Reading an antibody interface on ribosomal protein eL22

The binder covers a patch of helix, strand and loop on eL22, a protein of the large ribosomal subunit. This surface mixes acidic and basic side chains with a few hydrophobic ones. All structures and outcomes here are computed, and none has been checked by experiment.

The target sequence: MKQVLKFTLDCTHPVEDGIMDAANFEQFLQERIKVNGKAGNLGGGVVTIERSKSKITVTSEVPFSKRYLKYLTKKYLKKNNLRDWLRVVANSKESYELRYFQINQDEEEEEEED

The starting antibody Fv: VH: DVQLQESGPSLVKPSQTLSLTCSVTGDVSKIFPLSWIRKFPGNRLEYMGYVNIIGQKYYNPSLKSRISITRDTSKNQYYLDLNSVTTEDTATYYCANLYRGYWGQGTLVTVSA VL: DIVLTQSPATLSVTPGNSVSLSCRASQSIRDQLHWYQQKSHESPRLLIKFADERFSGIPSRFSGSGSGTDFTLSINSVETEDFGMYFCQQDYQQPRTFGGGTKLEIK

In silico complex, binder last:
């Protein structure tokens, strides 16, 4: 049986504050996650995305890194002009959270975008 | 703690603009999105729109051509303008943060000739 | 727009008895349903978030359940202070919408 990977992104703060549309972000992930180099169909179901409350969970039966979820999230934030407001912070080995940052305090973290 | 208070005229004539102010005291970081909701006679509630912490706005499509929500963050005041009102706009108007449960006391606006 | 249908429109109950209030959505809204209480001459008061999360300070006699299209607010052992209007509200999809309300009144 293939390893099942599960990563959670907590979007509570920006969703509750109305600067982020959770349904829109879920759709972005569905369109952008690549499996074997192909995007748009989640590998025919080997990757699933679920949303409960303001948390998004990505479950994968194929290799999928926590850092890949962070990368896609940062791309979404940039596309939606949210990079000045939000950063992706690890809560655990299997989770992230979106937090607000003060502009001058977080300038060095933007350089971590690979 | 956060307190919200609506203010403005209680009577507006048809075809005029309804203008209300929501004044905020306390921790302003907790009011966003700041929403406007109205309650018609007969207890029907309608979500009108919001302004969020970064100044983005949402308007209910049913009101989109008539509604404007603006803010003055230096005064902690948030404004609702509804153009071209009719008697069907008679309602109690609230400013609120729905997720955190902060509501103003509401202000009744009657639209009458 | 997502329509929320609340039933019954009016519910008469003797204090001490338990009641259930229904909210039905016109399409699945997953768990994105919230419950409000509004007493006469007061602003709405948030009771339940996300179908089943009791808001801070809300008595344990209030509970919520459901997902998808069918949701229930339960009040165990109704107290005299509980009489008033109850509204459900969805934020799954814009525009946010409210149910038509259930009036809880003394029998």
């Amino acid at each position: 049986m293939k390893q099942v990977l599960k990563f959670t992104l907590d979007c509570t703060h920006p969703v509750e504050d109305g600067i982020m549309d959770a349904a829109n972000f879920e759709q972005f992930l569905q369109e952008r996650i690549k499996v074997n180099g192909k995007a748009g169909n989640l590998g025919g179901g080997v990757v699933t995305i679920e949303r409960s409350k303001s948390k998004i969970t990505v479950t994968s039966e194929v290799p999928f890194s926590k850092r890949y979820l962070k990368y896609l999230t940062k791309k979404y934030l940039k596309k939606n002009n949210l990079r000045d407001w939000l950063r992706v912070v690890a809560n655990s080995k299997e989770s992230y959270e979106l937090r607000y940052f003060q502009i001058n305090q977080d300038e060095e973290e933007e350089e971590e975008e690979d | 703690d956060v307190q919200l208070q609506e203010s403005g005229p209680s009577l507006v004539k048809p075809s005029q603009t309804l203008s209300l102010t929501c004044s905020v005291t306390g921790d302003v970081s907790k009011i966003f999105p700041l929403s406007w909701i109205r309650k018609f006679p007969g207890n029907r509630l309608e979500y009108m729109g919001y302004v969020n912490i970064i100044g983005q706005k949402y308007y209910n499509p049913s009101l989109k051509s008539r509604i404007s929500i603006t803010r003055d963050t230096s005064k902690n005041q948030y404004y609702l303008d509804l153009n071209s009102v009719t008697t069907e706009d008679t309602a109690t108007y609230y400013c609120a943060n729905l997720y955190r449960g902060y509501w103003g006391q509401g202000t009744l606006v009657t639209v009458s000739a | 727009d997502i329509v929320l249908t609340q039933s019954p429109a009016t519910l008469s109950v003797t204090p001490g008895n338990s009641v259930s209030l229904s909210c039905r959505a016109s399409q699945s809204i997953r768990d994105q349903l919230h419950w409000y209480q509004q007493k006469s001459h007061e602003s709405p008061r948030l009771l339940i978030k996300f179908a089943d999360e009791r808001f801070s300070g809300i008595p344990s006699r209030f509970s919520g359940s459901g997902s998808g299209t069918d949701f229930t607010l339960s009040i165990n052992s109704v107290e005299t202070e509980d009489f008033g209007m109850y509204f459900c509200q969805q934020d799954y999809q814009q525009p946010r919408t409210f149910g038509g309300g259930t009036k809880l009144e003394i029998k």

Numbering runs sequentially along each chain and follows no antibody scheme. Binder residues are marked VH or VL, and unmarked residues belong to the target. Each variant is compared with the parent sequence, the best design up to that point.

Is the target predicted to be bound less tightly after VH I54M and Y99N with VL D31V and Y92L? Yes, far less tightly. In the parent sequence, VH I54 in CDR-H2 rests against I19 and W85, VH Y99 in CDR-H3 meets E16, and VL D31 in CDR-L1 hydrogen-bonds to S52 and the K53 backbone. VL Y92 in CDR-L3 only grazes R51. Valine cannot supply aspartate's side-chain hydrogen bonds, but the variant has no reliable pose, so the cause stays open.

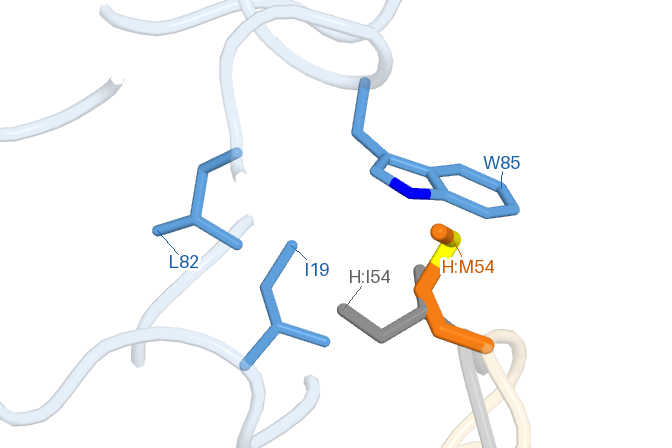
VH I54M laid onto the parent's pose near target I19, L82 and W85, with the old side chain gray, the new one orange and target residues blue. These views use one predicted model apiece and draw its polar contacts as dashes; a bond that most other predictions lack is treated as absent in the text.

Do VL R30I and Y92F strengthen the modelled hold on the target? No, it gets weaker. VL R30 in CDR-L1 forms a salt bridge with E26, despite lying near the like-charged R51. Isoleucine leans on R51 but gives up the bridge, while VL F92 grazes R51 as tyrosine did. VH N52 also loses its hydrogen bond to the G18 backbone. The missing polar contacts plausibly outweigh the relief from repulsion.

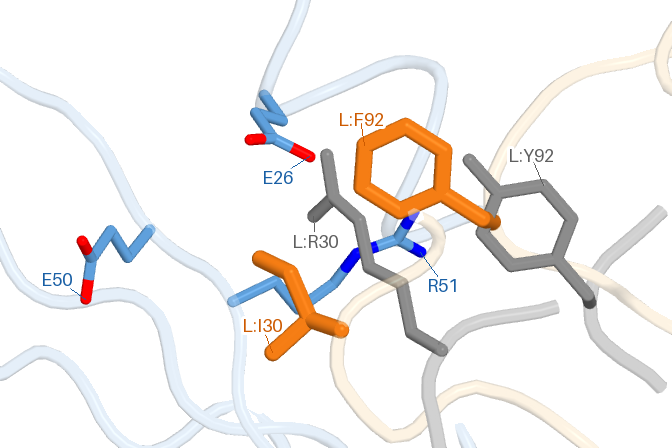
VL R30I and Y92F beside target E26, E50 and R51.

Are VH I53A and Y99F with VL D31E and Y92E likely to make the binder stickier? No, it is predicted to be less sticky. VH 53 in CDR-H2 has only glancing contacts before and after, VH F99 still meets E16, and VL E31 keeps aspartate's hydrogen bonds. VL E92 gains a salt bridge with R51 but sits near the acidic E26, and VL D52 in CDR-L2 loses its bridge to K53. The new charge pair may cost more than it earns.

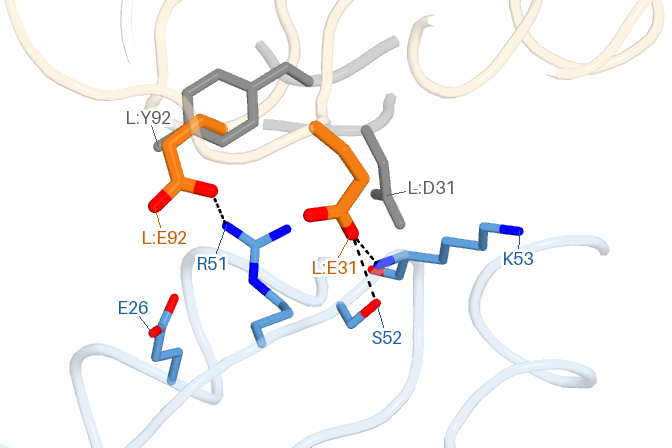
VL D31E and Y92E with target E26, R51, S52 and K53.

Does VH P33Y make this a better binder in the prediction? Yes, a far better one, and it becomes the parent sequence. Proline in CDR-H1 touches D17 and G18, whereas tyrosine touches only G18. Around it, VH F32 now reaches D17, VH I53 reaches W85, and VH I54 trades I19 for L82, although VH Y50 loses its hydrogen bond to the G18 backbone. Tyrosine's own contact hardly explains the gain. Removing the rigid proline may let the neighboring loops settle more favorably.

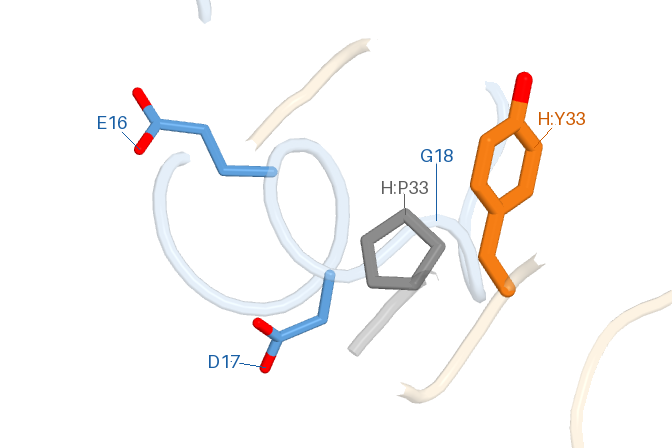
VH P33Y beside target E16, D17 and G18.

Would you expect VH F32E and I54L with VL Y92F and Q94R to destabilise the complex? Yes, it is likely destabilised. VH E32 in CDR-H1 reaches I19 but puts a negative charge beside D17, where phenylalanine was neutral. VH L54 keeps W85 and loses L82. VL F92 preserves a backbone hydrogen bond to R51, and VL R94 in CDR-L3 bridges to D21 where glutamine had no lasting contact. Repulsion and poorer packing may cancel that gain.

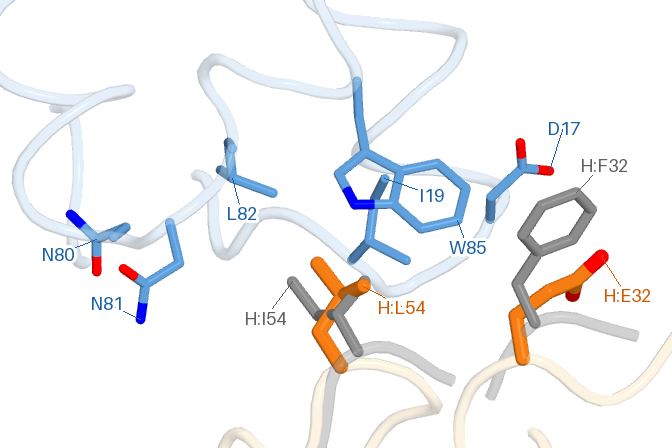
VH I54L and F32E among target D17, I19, N80, N81, L82 and W85.

Is the target predicted to be bound less tightly after VH I53L with VL K49G, F50W and D52L? Yes, much less tightly, and no dependable pose emerges. In the parent sequence, VH I53 lies against W85, the framework residue VL K49 pairs with E16, and VL F50 and D52 in CDR-L2 hold K53 by packing and charge. Glycine and leucine cannot form those salt bridges, a plausible liability, though no substitution is isolated.

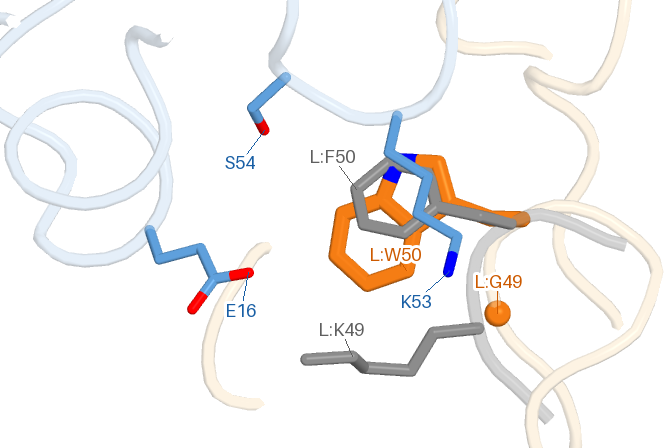
VL F50W and K49G near target E16, K53 and S54.

Does VL Q32N strengthen the modelled hold on the target? No, it becomes far weaker. This CDR-L1 glutamine lies against R51 and hydrogen-bonds to both R51 and the K53 backbone. Asparagine offers the same amide on a side chain one carbon shorter, and it merely brushes those residues. As this is the only substitution, reach appears to be what matters.

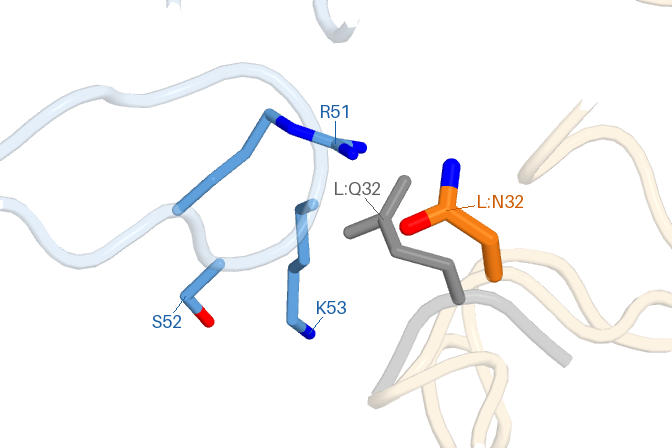
VL Q32N beside target R51, S52 and K53.

Are VH I53F and Q56M with VL Q32N and D91S likely to make the binder stickier? No, it is predicted to be far less sticky. VH Q56 in CDR-H2 and VL D91 in CDR-L3 have only faint contacts to lose, with I19 and N80 for the former and R51 for the latter. VH I53 and VL Q32 are more engaged. Without a trustworthy pose the new contacts are unknown, but the shortened amide could account for much of the drop.

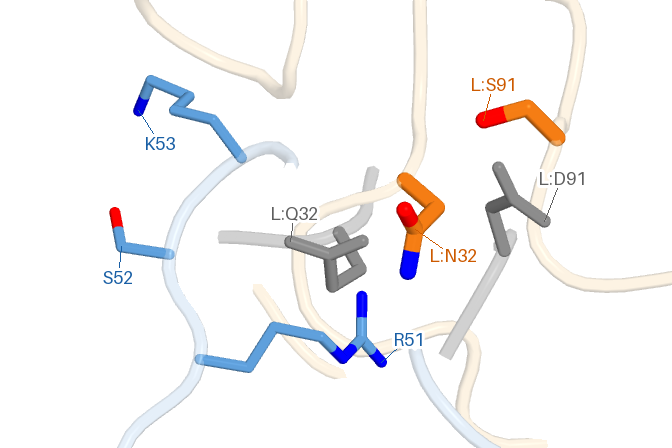
VL Q32N and D91S near target R51, S52 and K53.

Do VH I53M with VL R30N, E53I and Y92D make a better binder in the prediction? No, a far worse one. VH M53 adds I19 to its W85 contact. VL N30 loses the bridge to E26, and VL I53 in CDR-L2 merely touches K53 where glutamate paired with it. VL D92 bridges to R51 but lies near E26, as glutamate did earlier. Although VL D31 picks up a bridge to K53, the rearranged charges seem a poor exchange.

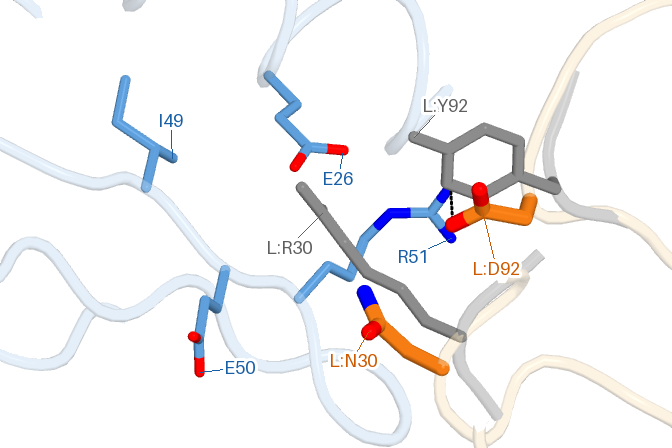
VL R30N and Y92D with target E26, I49, E50 and R51.

Would you expect VH I53F alone to destabilise the complex? Yes, it is likely destabilised. The ring keeps isoleucine's contact with W85 and adds I19, but VH N52 loses I19 and VH I54 loses L82. The larger side chain appears to gain its contact at its neighbors' expense.

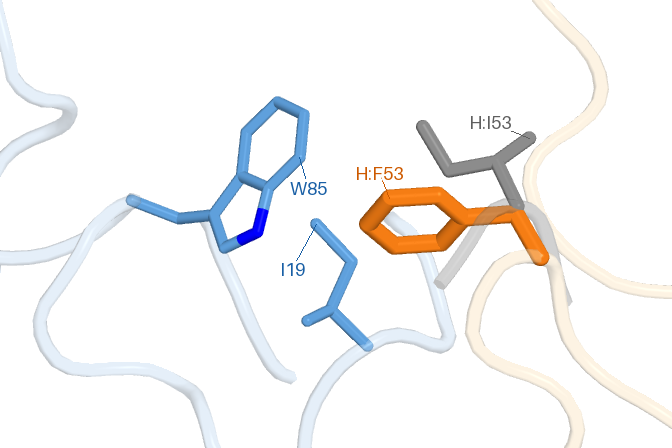
VH I53F beside target I19 and W85.

Is the target predicted to be bound less tightly after VH F32H and Q56V? Yes, far less tightly. Histidine keeps phenylalanine's contact with D17 and adds I19, while valine loses glutamine's faint touch on I19 and N80. These small differences do not explain so large a drop.

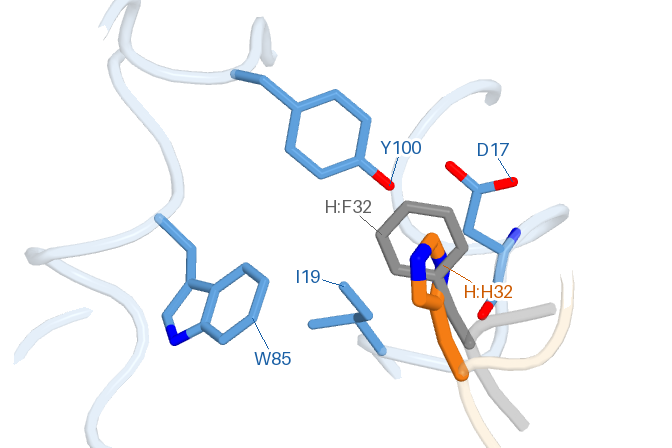
VH F32H with target D17, I19, W85 and Y100.

Do VH Y99F and VL K49I strengthen the modelled hold on the target? No, it weakens. Without its hydroxyl, VH 99 keeps E16 but loses G18. Isoleucine at VL 49 makes no lasting contact, so the salt bridge to E16 disappears. That bridge is the more obvious loss, though either substitution may contribute.

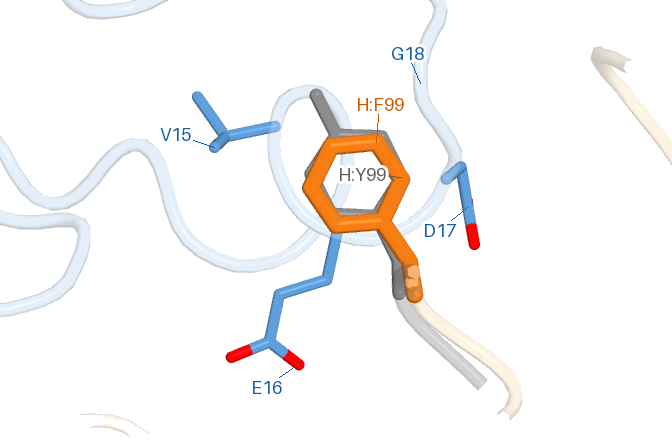
VH Y99F near target V15, E16, D17 and G18.

Are VH F32K and Y33V with VL D91S and R96F likely to make the binder stickier? Yes, it is predicted to be stickier, and all these substitutions pass into the parent sequence. Where phenylalanine only touched D17, VH K32 forms a salt bridge with it and also lies against Y100. VH V33 contacts D17 as well as G18, so tyrosine's ring seems dispensable. In CDR-L3, VL 91 still grazes R51 and VL 96 stays off the target. The new bridge is an attractive explanation, but it is not tested alone.

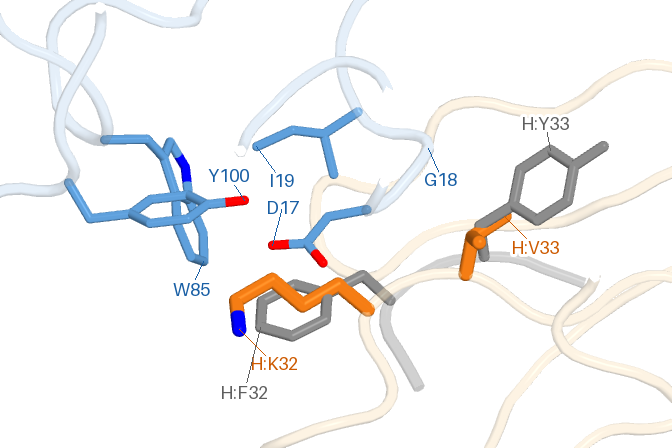
VH F32K and Y33V among target D17, G18, I19, W85 and Y100.

Do VH I54V and VL S91I make a better binder in the prediction? Yes, they do, and both are carried forward. In this parent sequence VH I54 touches only W85, whereas the smaller valine nestles against I19, L82 and W85. VL I91 skims R51 just as serine did. Elsewhere, VH Y99 reaches V15, and VL R30 gains contact with R51 and a hydrogen bond to the I49 backbone. Valine may allow closer seating, though VL I91 could help indirectly.

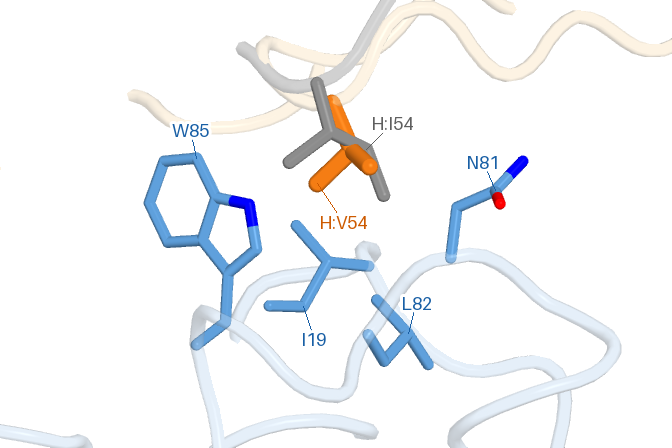
VH I54V with target I19, N81, L82 and W85.

Would you expect VH V54I and VL Q32N to destabilise the complex? Yes, it is likely destabilised. The restored isoleucine loses I19, and asparagine again fails to make glutamine's hydrogen bonds. The recent contacts with V15 and the I49 backbone also vanish. Both substitutions plausibly loosen the fit.

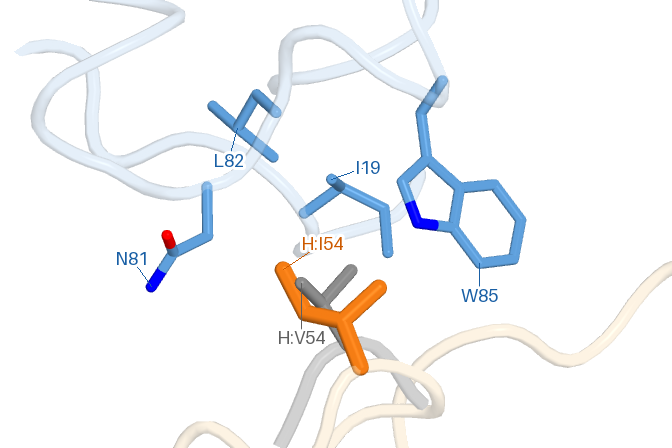
VH V54I with target I19, N81, L82 and W85.

Is the target predicted to be bound less tightly after VH I53F and VL Q32N? Yes, far less tightly. VH F53 again adds I19 to W85, while VH V54 loses L82, VH K32 its bridge to D17, and VH Y99 its contact with V15. VL N32 only skims R51. Each substitution was unfavorable alone in an earlier parent sequence, and together they appear to disturb both chains' contacts.

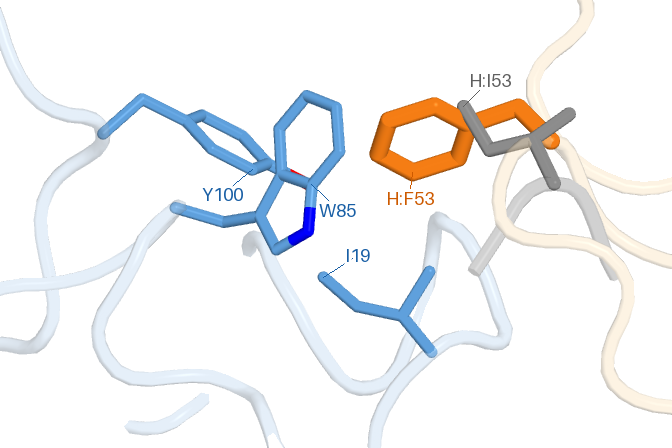
VH I53F near target I19, W85 and Y100.

The best design overall is the variant that introduced VH I54V and VL S91I. It differs from the start by VH F32K, P33V and I54V and VL D91I and R96F, and it is predicted to bind far better, with a confidently modelled interface.

Its sequence: VH: DVQLQESGPSLVKPSQTLSLTCSVTGDVSKIKVLSWIRKFPGNRLEYMGYVNIVGQKYYNPSLKSRISITRDTSKNQYYLDLNSVTTEDTATYYCANLYRGYWGQGTLVTVSA VL: DIVLTQSPATLSVTPGNSVSLSCRASQSIRDQLHWYQQKSHESPRLLIKFADERFSGIPSRFSGSGSGTDFTLSINSVETEDFGMYFCQQIYQQPFTFGGGTKLEIK

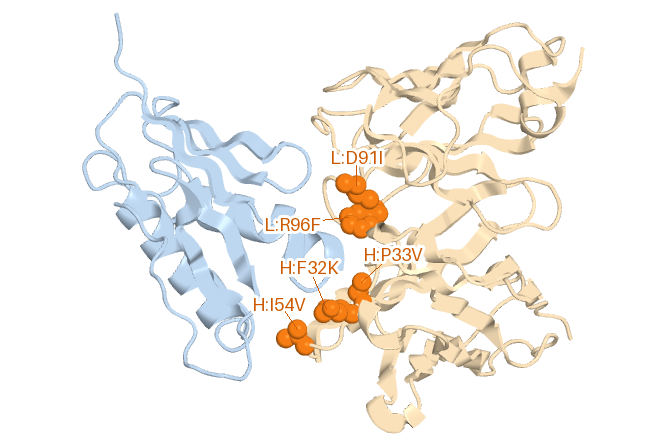
The whole final complex, with the target pale blue, the binder pale orange and side chains that differ from the start as orange spheres.

On this target, the predictions favor positive charges facing the acidic residues: VH K32 and R100 at D17, VL K49 at E16, and VL R30 at E26. Around R51, S52 and K53, they favor the full reach of VL Q32, hydrogen bonding from VL D31, packing from VL F50, and the acidic VL D52 and E53. The hydrophobic patch of I19, L82 and W85 suits compact, branched side chains, with isoleucine at VH 53 and valine at VH 54. Nearby, VH V33 and N52 meet G18, VH Y99 covers V15 and E16, and VH Q56 hydrogen-bonds to the N80 backbone.

The clearest things to avoid, each tested alone, are proline at VH 33, phenylalanine at VH 53 and asparagine at VL 32. Combined variants also argue, less firmly, against removing established salt bridges or placing an acid at VH 32 beside D17 or at VL 92 beside E26.